Biochemist: What are the two sequences?

The target, a DUF1987 domain-containing protein from an unclassified Pseudomonas: MENFYIEATATSPEVDFRFDQNLLAMKGESYPENAAAFYAPIVQQLREYLGSREDAQITANIALAYFNSSSTKMLFSIFDALDQAAQMGNRVEVNWYHDEEDETIFEFGEELKADFTAIIFNDHAIAS

The starting minibinder: MSEEDKERLRSLLKGLLKDFLEYLKEEDPELAEEVEDEVNELLEDLDPEDVIEFYEKYKDSIKDKRFKRQLDRDVEKIKKILKRQ

Predicted structure:
Amino acid sequence: MENFYIEATATSPEVDFRFDQNLLAMKGESYPENAAAFYAPIVQQLREYLGSREDAQITANIALAYFNSSSTKMLFSIFDALDQAAQMGNRVEVNWYHDEEDETIFEFGEELKADFTAIIFNDHAIAS
Amino acid sequence: MSEEDKERLRSLLKGLLKDFLEYLKEEDPELAEEVEDEVNELLEDLDPEDVIEFYEKYKDSIKDKRFKRQLDRDVEKIKKILKRQ
């Protein structure tokens, strides 16, 4: 399947899924007016890719400097898909980047880590 | 204010109001019924000061601490965009 790319906007992150390299990235800020509409094709592409992989080493780099409440629901869907792929025999490593002073993003990452135990979750606190 | 900042404000204000009303409909339906007309008017006008005032008036109704913390962050983001420096 082809690599999947969405350019960042004022309210939505860059999405850069390099399926041919097993490298997934999201970067920027996420508060699209319609989170379901923005994330639906992302989740669809991600699930199709992950369902086609076995014994792969997959890296996801998530660097969201800010995300609103509706985006958090969609992030759970993304992490559920990653966790299911890990349960199916892939090595799925997630790098979670946040400003070291942003306790809310850190705490949300801890909730994701606790809910999705098959992935390898790496927290990265970045100095501002 | 730039066109991007106007877009950012619109998205944040709508998201805040919609997410809060959805929460109230599920967790405090009596209050949701009480404020729904006001929320709909706020959604039409999208005046940031009025939206913030509405949130501050009713935010103590939120019992889910994580959800309240997220909405508080959304308000702080709105305030940062409104700042003129």

And where do they meet?

Structural biologist: Binder helices 1 and 4 lie against target loops bearing A10, T11, E29, Y31, E33 and Y66 to N68, and target helices bearing S69, S70, K73, T104, E107 and E111. Every structure and binding effect we discuss is computed, not measured. Each variant is compared with the template, the best design so far.

Biochemist: Take S11T+K77R. Binder S11 rests against target T11, Y31 and E33, while K77 pairs with target E29 and lies against Y31 and Y66.

Structural biologist: Predicted binding is much weaker. The threonine keeps the serine's partners, but the arginine leaves Y31, and binder E22 loses its salt bridge to target K73. The larger side chains may shift the binder's seating.

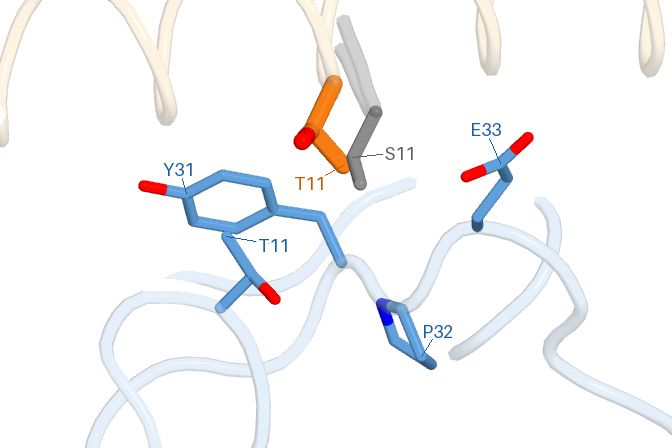
S11T beside target T11, Y31 and E33, with the old side chain gray, the new one orange and target residues blue. Only one of the repeated predictions is pictured each time, with dashes for its possible hydrogen bonds; some don't hold up in repeat predictions, and the text doesn't count them.

Biochemist: What about R73S? That arginine forms a salt bridge with target D102 and touches T104.

Structural biologist: It is predicted to stabilize the complex, and this becomes the template. The serine gives up the salt bridge but hydrogen-bonds to target Y66, and binder D19 gains a hydrogen bond to target S69. A small residue probably lets helix 4 settle more comfortably.

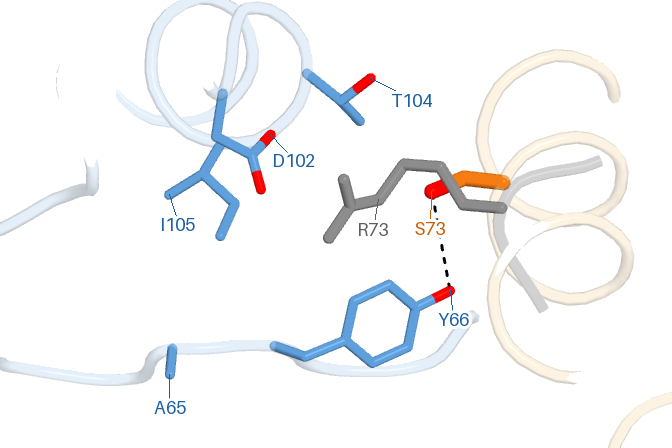
R73S with target Y66, D102 and T104.

Biochemist: And R10L+D74L+K77L? R10 and K77 pair with target E33 and E29, respectively, and D74 hydrogen-bonds to target Y66 and the S69 backbone.

Structural biologist: The predicted effect is strongly negative, with no reliable binding arrangement. Leucine side chains offer neither charge nor hydrogen bonds, so these polar target groups presumably go unsatisfied.

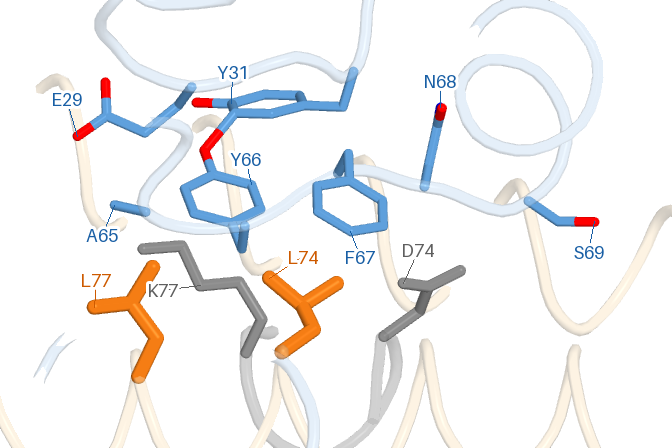
D74L and K77L with target E29, Y31, Y66 and S69.

Biochemist: How does R10Q+D19L+F67L fare? R10 pairs with target E33, D19 hydrogen-bonds to target S69 and the S70 backbone, and binder F67 only grazes S69.

Structural biologist: It is a far poorer predicted binder. The glutamine finds no lasting partner, and L19 meets both serines without hydrogen bonds, while L67 remains peripheral. Losing the polar links probably matters, though the substitutions cannot be separated.

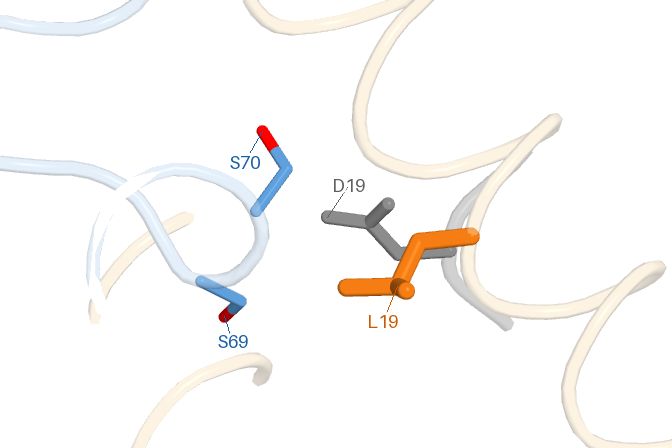
D19L with target S69 and S70.

Biochemist: Consider E4L+L12M. E4 lies against target A10, and L12 against target Y31.

Structural biologist: The pair is predicted to impair binding severely. No dependable complex emerges, so contacts cannot explain it. Flexible methionine might fit the tyrosine less well than leucine does.

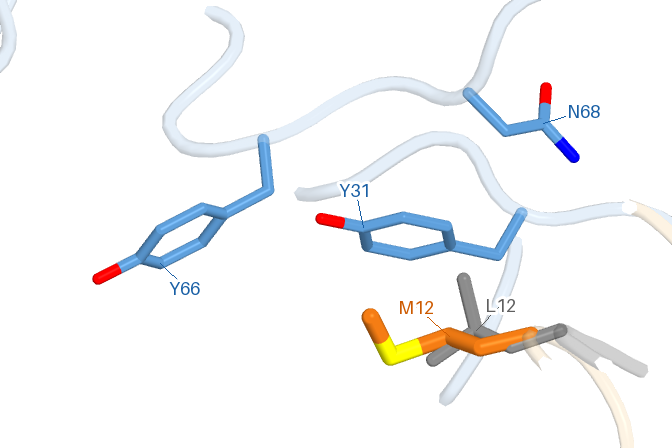
L12M with target Y31, Y66 and N68.

Biochemist: What of R8H+L12I+K18R? R8 hydrogen-bonds to the target's A10 backbone, R8 and L12 both touch target Y31, and K18 has no consistent partner.

Structural biologist: Again, predicted binding is far weaker and the binder's placement is uncertain. Histidine may not reach that backbone, and isoleucine, which branches close to the main chain, may fit poorly against Y31.

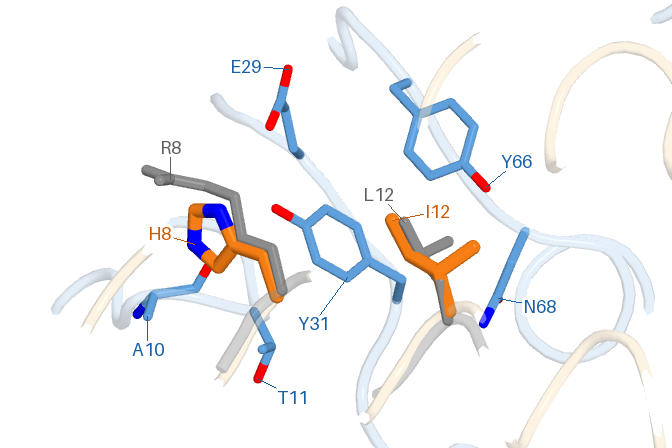
R8H and L12I with target A10, Y31 and Y66.

Biochemist: And R10E+S73E? R10 has its salt bridge to target E33, and S73 its hydrogen bonding to target Y66.

Structural biologist: They are predicted to destabilize the complex. Binder E73 hydrogen-bonds to target T104, but E10 loses touch with the target. Both add negative charge facing an acidic surface, a plausible cost.

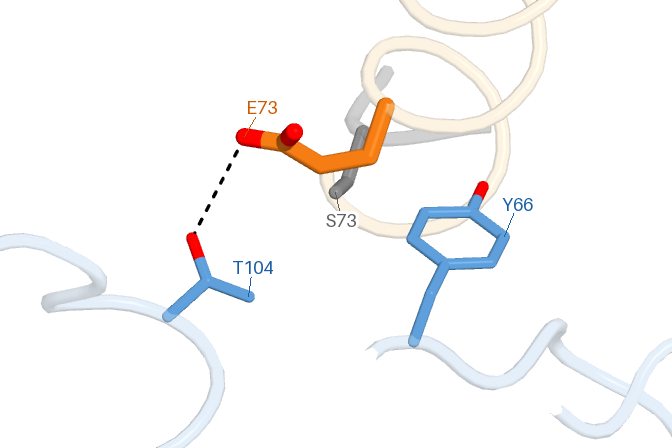
S73E with target Y66 and T104.

Biochemist: Now E22D+L71M+D74E. E22 pairs with target K73, L71 brushes target S69, and D74 engages target Y66, N68 and S69.

Structural biologist: The predicted effect is large and negative. D22 and M71 make no lasting contact, and E74 keeps N68 and S69 but loses its hydrogen bonding to Y66. The charges are unchanged, which suggests that side-chain length matters.

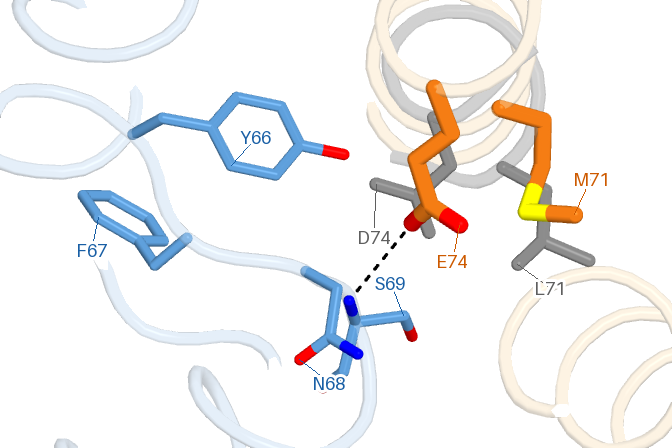
D74E and L71M with target Y66, N68 and S69.

Biochemist: What happens with E7D+R10K+D19I? E7 touches target T11, R10 pairs with target E33, and D19 hydrogen-bonds to target S69 and S70.

Structural biologist: That gives a poorer predicted binder. All three new residues merely skim the target, and binder R8 and S73 lose hydrogen bonds too. The shorter charged residues probably lack reach, and isoleucine cannot replace aspartate's bonding.

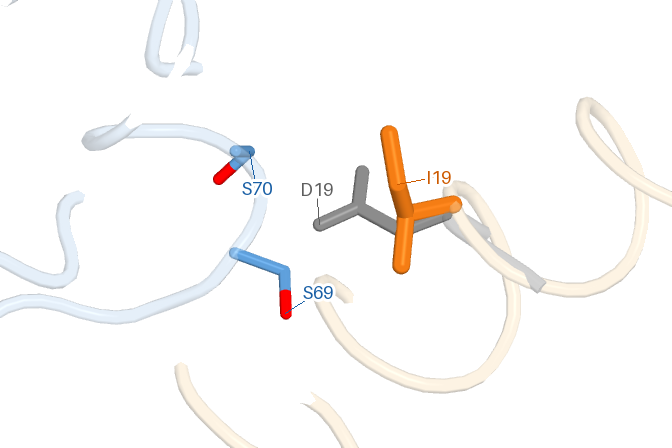
D19I with target S69 and S70.

Biochemist: Take R8S+L71K+K77I. R8 contacts target A10 and Y31, L71 grazes target S69, and K77 contacts target E29, Y31 and Y66.

Structural biologist: This is predicted to destabilize the complex greatly, leaving no trustworthy arrangement. Serine and isoleucine may strip cover from Y31, and isoleucine cannot pair with E29. The lysine could also disturb the binder's own packing.

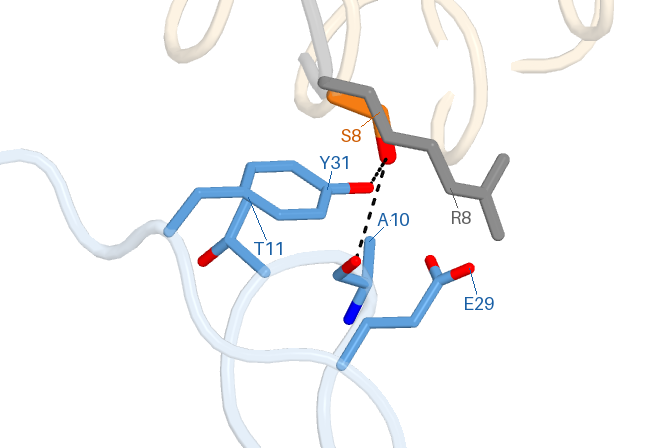
R8S with target A10, T11, E29 and Y31.

Biochemist: And R8Q+R66M? R8 lies on target Y31 and bonds to the A10 backbone, while R66 forms a salt bridge with target E111.

Structural biologist: Predicted binding is stronger, so both enter the template. Q8 keeps the arginine's contacts and adds a hydrogen bond to Y31. M66 trades the salt bridge for packing against target E107 and F108, and binder L12 now reaches target Y66. Either substitution could be responsible, since glutamine's amide suits a tyrosine hydroxyl and methionine suits a phenylalanine ring.

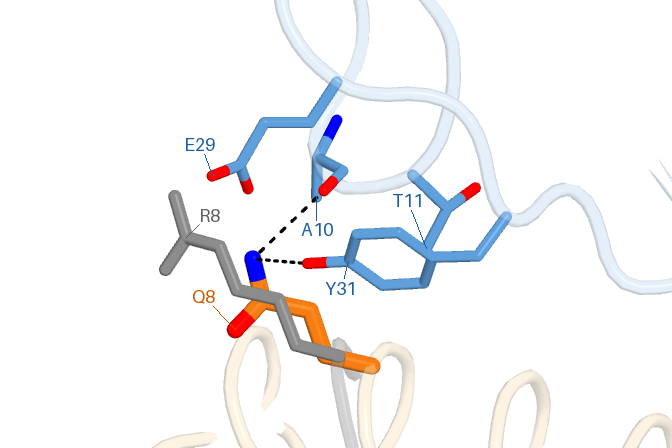
R8Q with target A10, T11, E29 and Y31.

Biochemist: What about F67M+S73E? Binder F67 just brushes target S69, and S73 now sits against target T104.

Structural biologist: The combination is predicted to impair binding. M67 has no regular target partner, while E73 again hydrogen-bonds to T104. That bond may not repay the bulk and charge added near target D102, although this glutamate has not appeared alone.

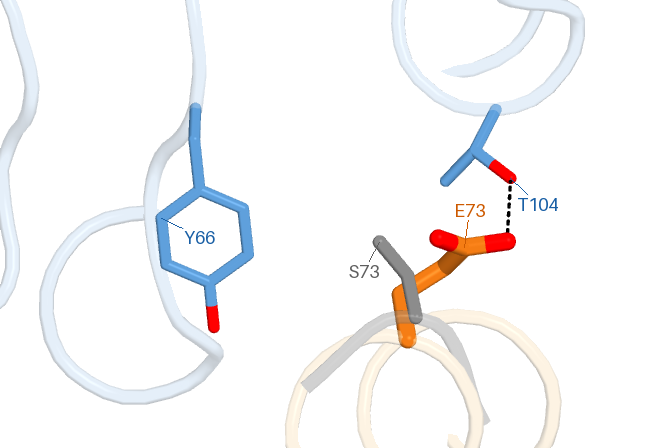
S73E with target Y66 and T104.

Biochemist: Consider E4I+D5I+D50K. E4 touches target A10, whereas D5 and D50, the latter on helix 3, make no sustained contact.

Structural biologist: This is a better predicted binder and becomes the template. I4 only grazes A10, and the other two still have no steady partner, so contacts do not explain the gain. Shedding negative charge might help against an acidic target.

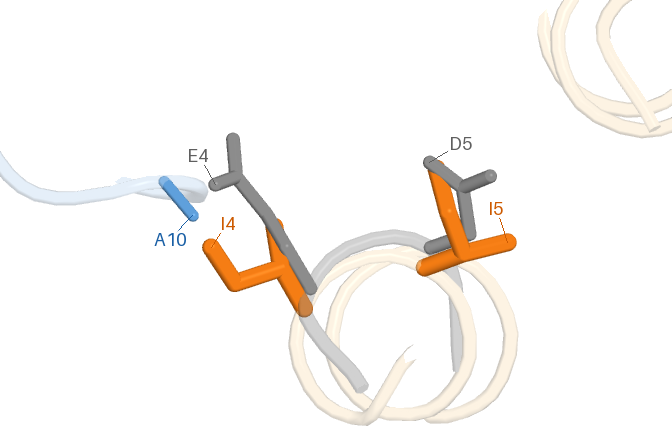
E4I and D5I with target A10.

Biochemist: What does D19R do alone? The aspartate hydrogen-bonds to target S69 and S70 and now also pairs with target K73.

Structural biologist: Predicted binding becomes much weaker. The arginine touches S70 and K73, but loses the hydrogen bonds and puts positive charge beside that lysine. Together with the leucine and isoleucine variants, this suggests the position needs a short, acidic hydrogen-bond acceptor.

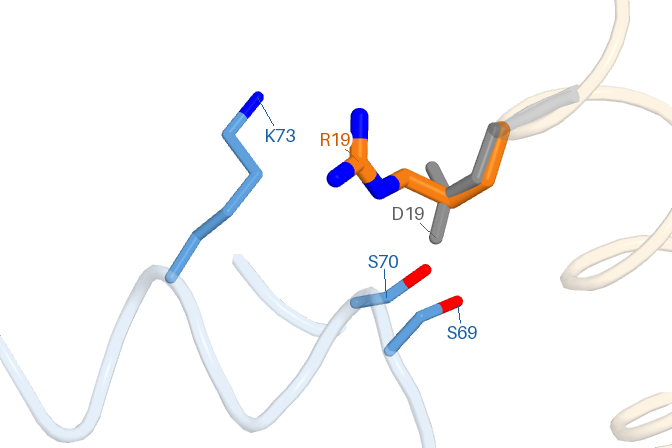
D19R with target S69, S70 and K73.

Biochemist: And D19R+E22Q? In the template, both acids pair with target K73, and D19 also holds the target serines.

Structural biologist: The predicted effect is again strongly negative. R19 skims the serines and Q22 skims K73, with neither salt bridge left. D19R alone already carries a large penalty, so the glutamine's share is unclear.

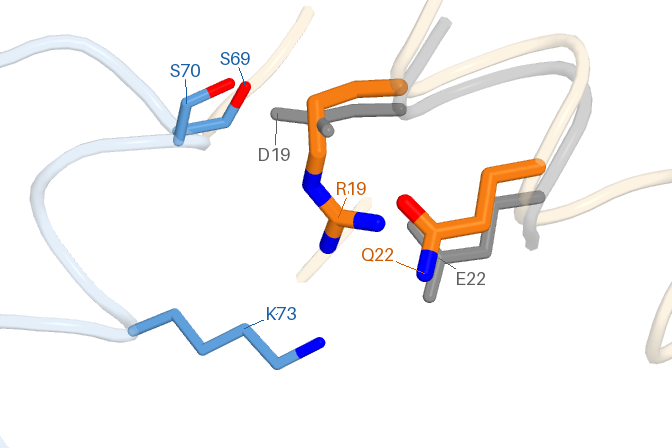
D19R and E22Q with target S69, S70 and K73.

Biochemist: How about L12G+Q70G+L71E? L12 lies against target Y31 and Y66. Q70 hydrogen-bonds to the target's F67 backbone and touches N68, S69 and T72, while L71 grazes S69.

Structural biologist: It is a much poorer predicted binder, with no credible docking arrangement. Glycines remove contact surface and tend to loosen helices, so both the interface and the fold may suffer.

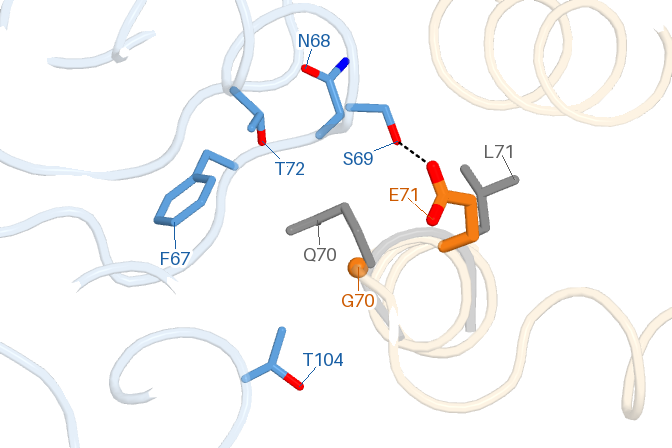
Q70G and L71E with target F67, N68, S69 and T72.

Biochemist: And Q70S alone, at that glutamine spanning the target's F67 backbone, N68, S69 and T72?

Structural biologist: It is predicted to destabilize the complex. The binder's new serine touches only target S69, and is apparently too short for the backbone hydrogen bond. Binder D74 gains a bond to S69, which seems not to compensate.

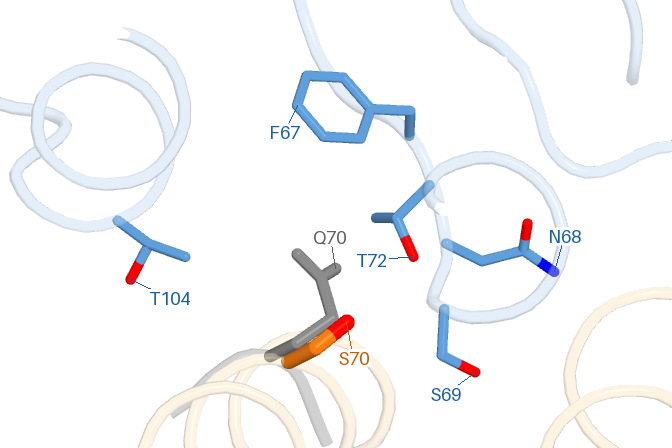
Q70S with target F67, N68, S69 and T72.

Biochemist: Which design comes out best overall?

Structural biologist: The one carrying E4I+D5I+R8Q+D50K+R66M+R73S. Its predicted binding is far stronger than the starting design's, and its interface is modelled with confidence.

Its sequence is: MSEIIKEQLRSLLKGLLKDFLEYLKEEDPELAEEVEDEVNELLEDLDPEKVIEFYEKYKDSIKDKMFKRQLDSDVEKIKKILKRQ

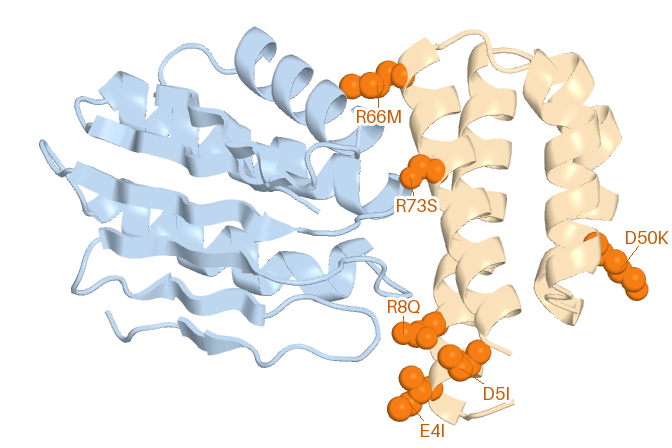
The final complex, with the target pale blue, the binder pale orange and side chains that differ from the start as orange spheres.

Biochemist: So what does this target want from a binder?

Structural biologist: The predictions favor a short acid at binder position 19, facing target S69, S70 and K73, and a long polar glutamine at 70, reaching the target's F67 backbone. At 73 they prefer small serine to arginine. Single substitutions support those three.

The rest is inferred from combined changes. Binder Q8, L12 and K77 cover target Y31, supplying hydrogen bonding, hydrophobic packing and a salt bridge to target E29. Binder R10, E22 and D74 appear to have the right charge or polarity and length for target E33, K73 and Y66, respectively. Methionine suits position 66, and fewer acids away from the contacts may help.

The predictions argue against positive charge at 19, hydrophobic replacements at 19, 74 or 77, glutamate at 73, and shortening 70. Even conservative swaps at 12, 22, 74 and 77 appear only in variants with weaker predicted binding, so preserve side-chain reach and shape as well as charge.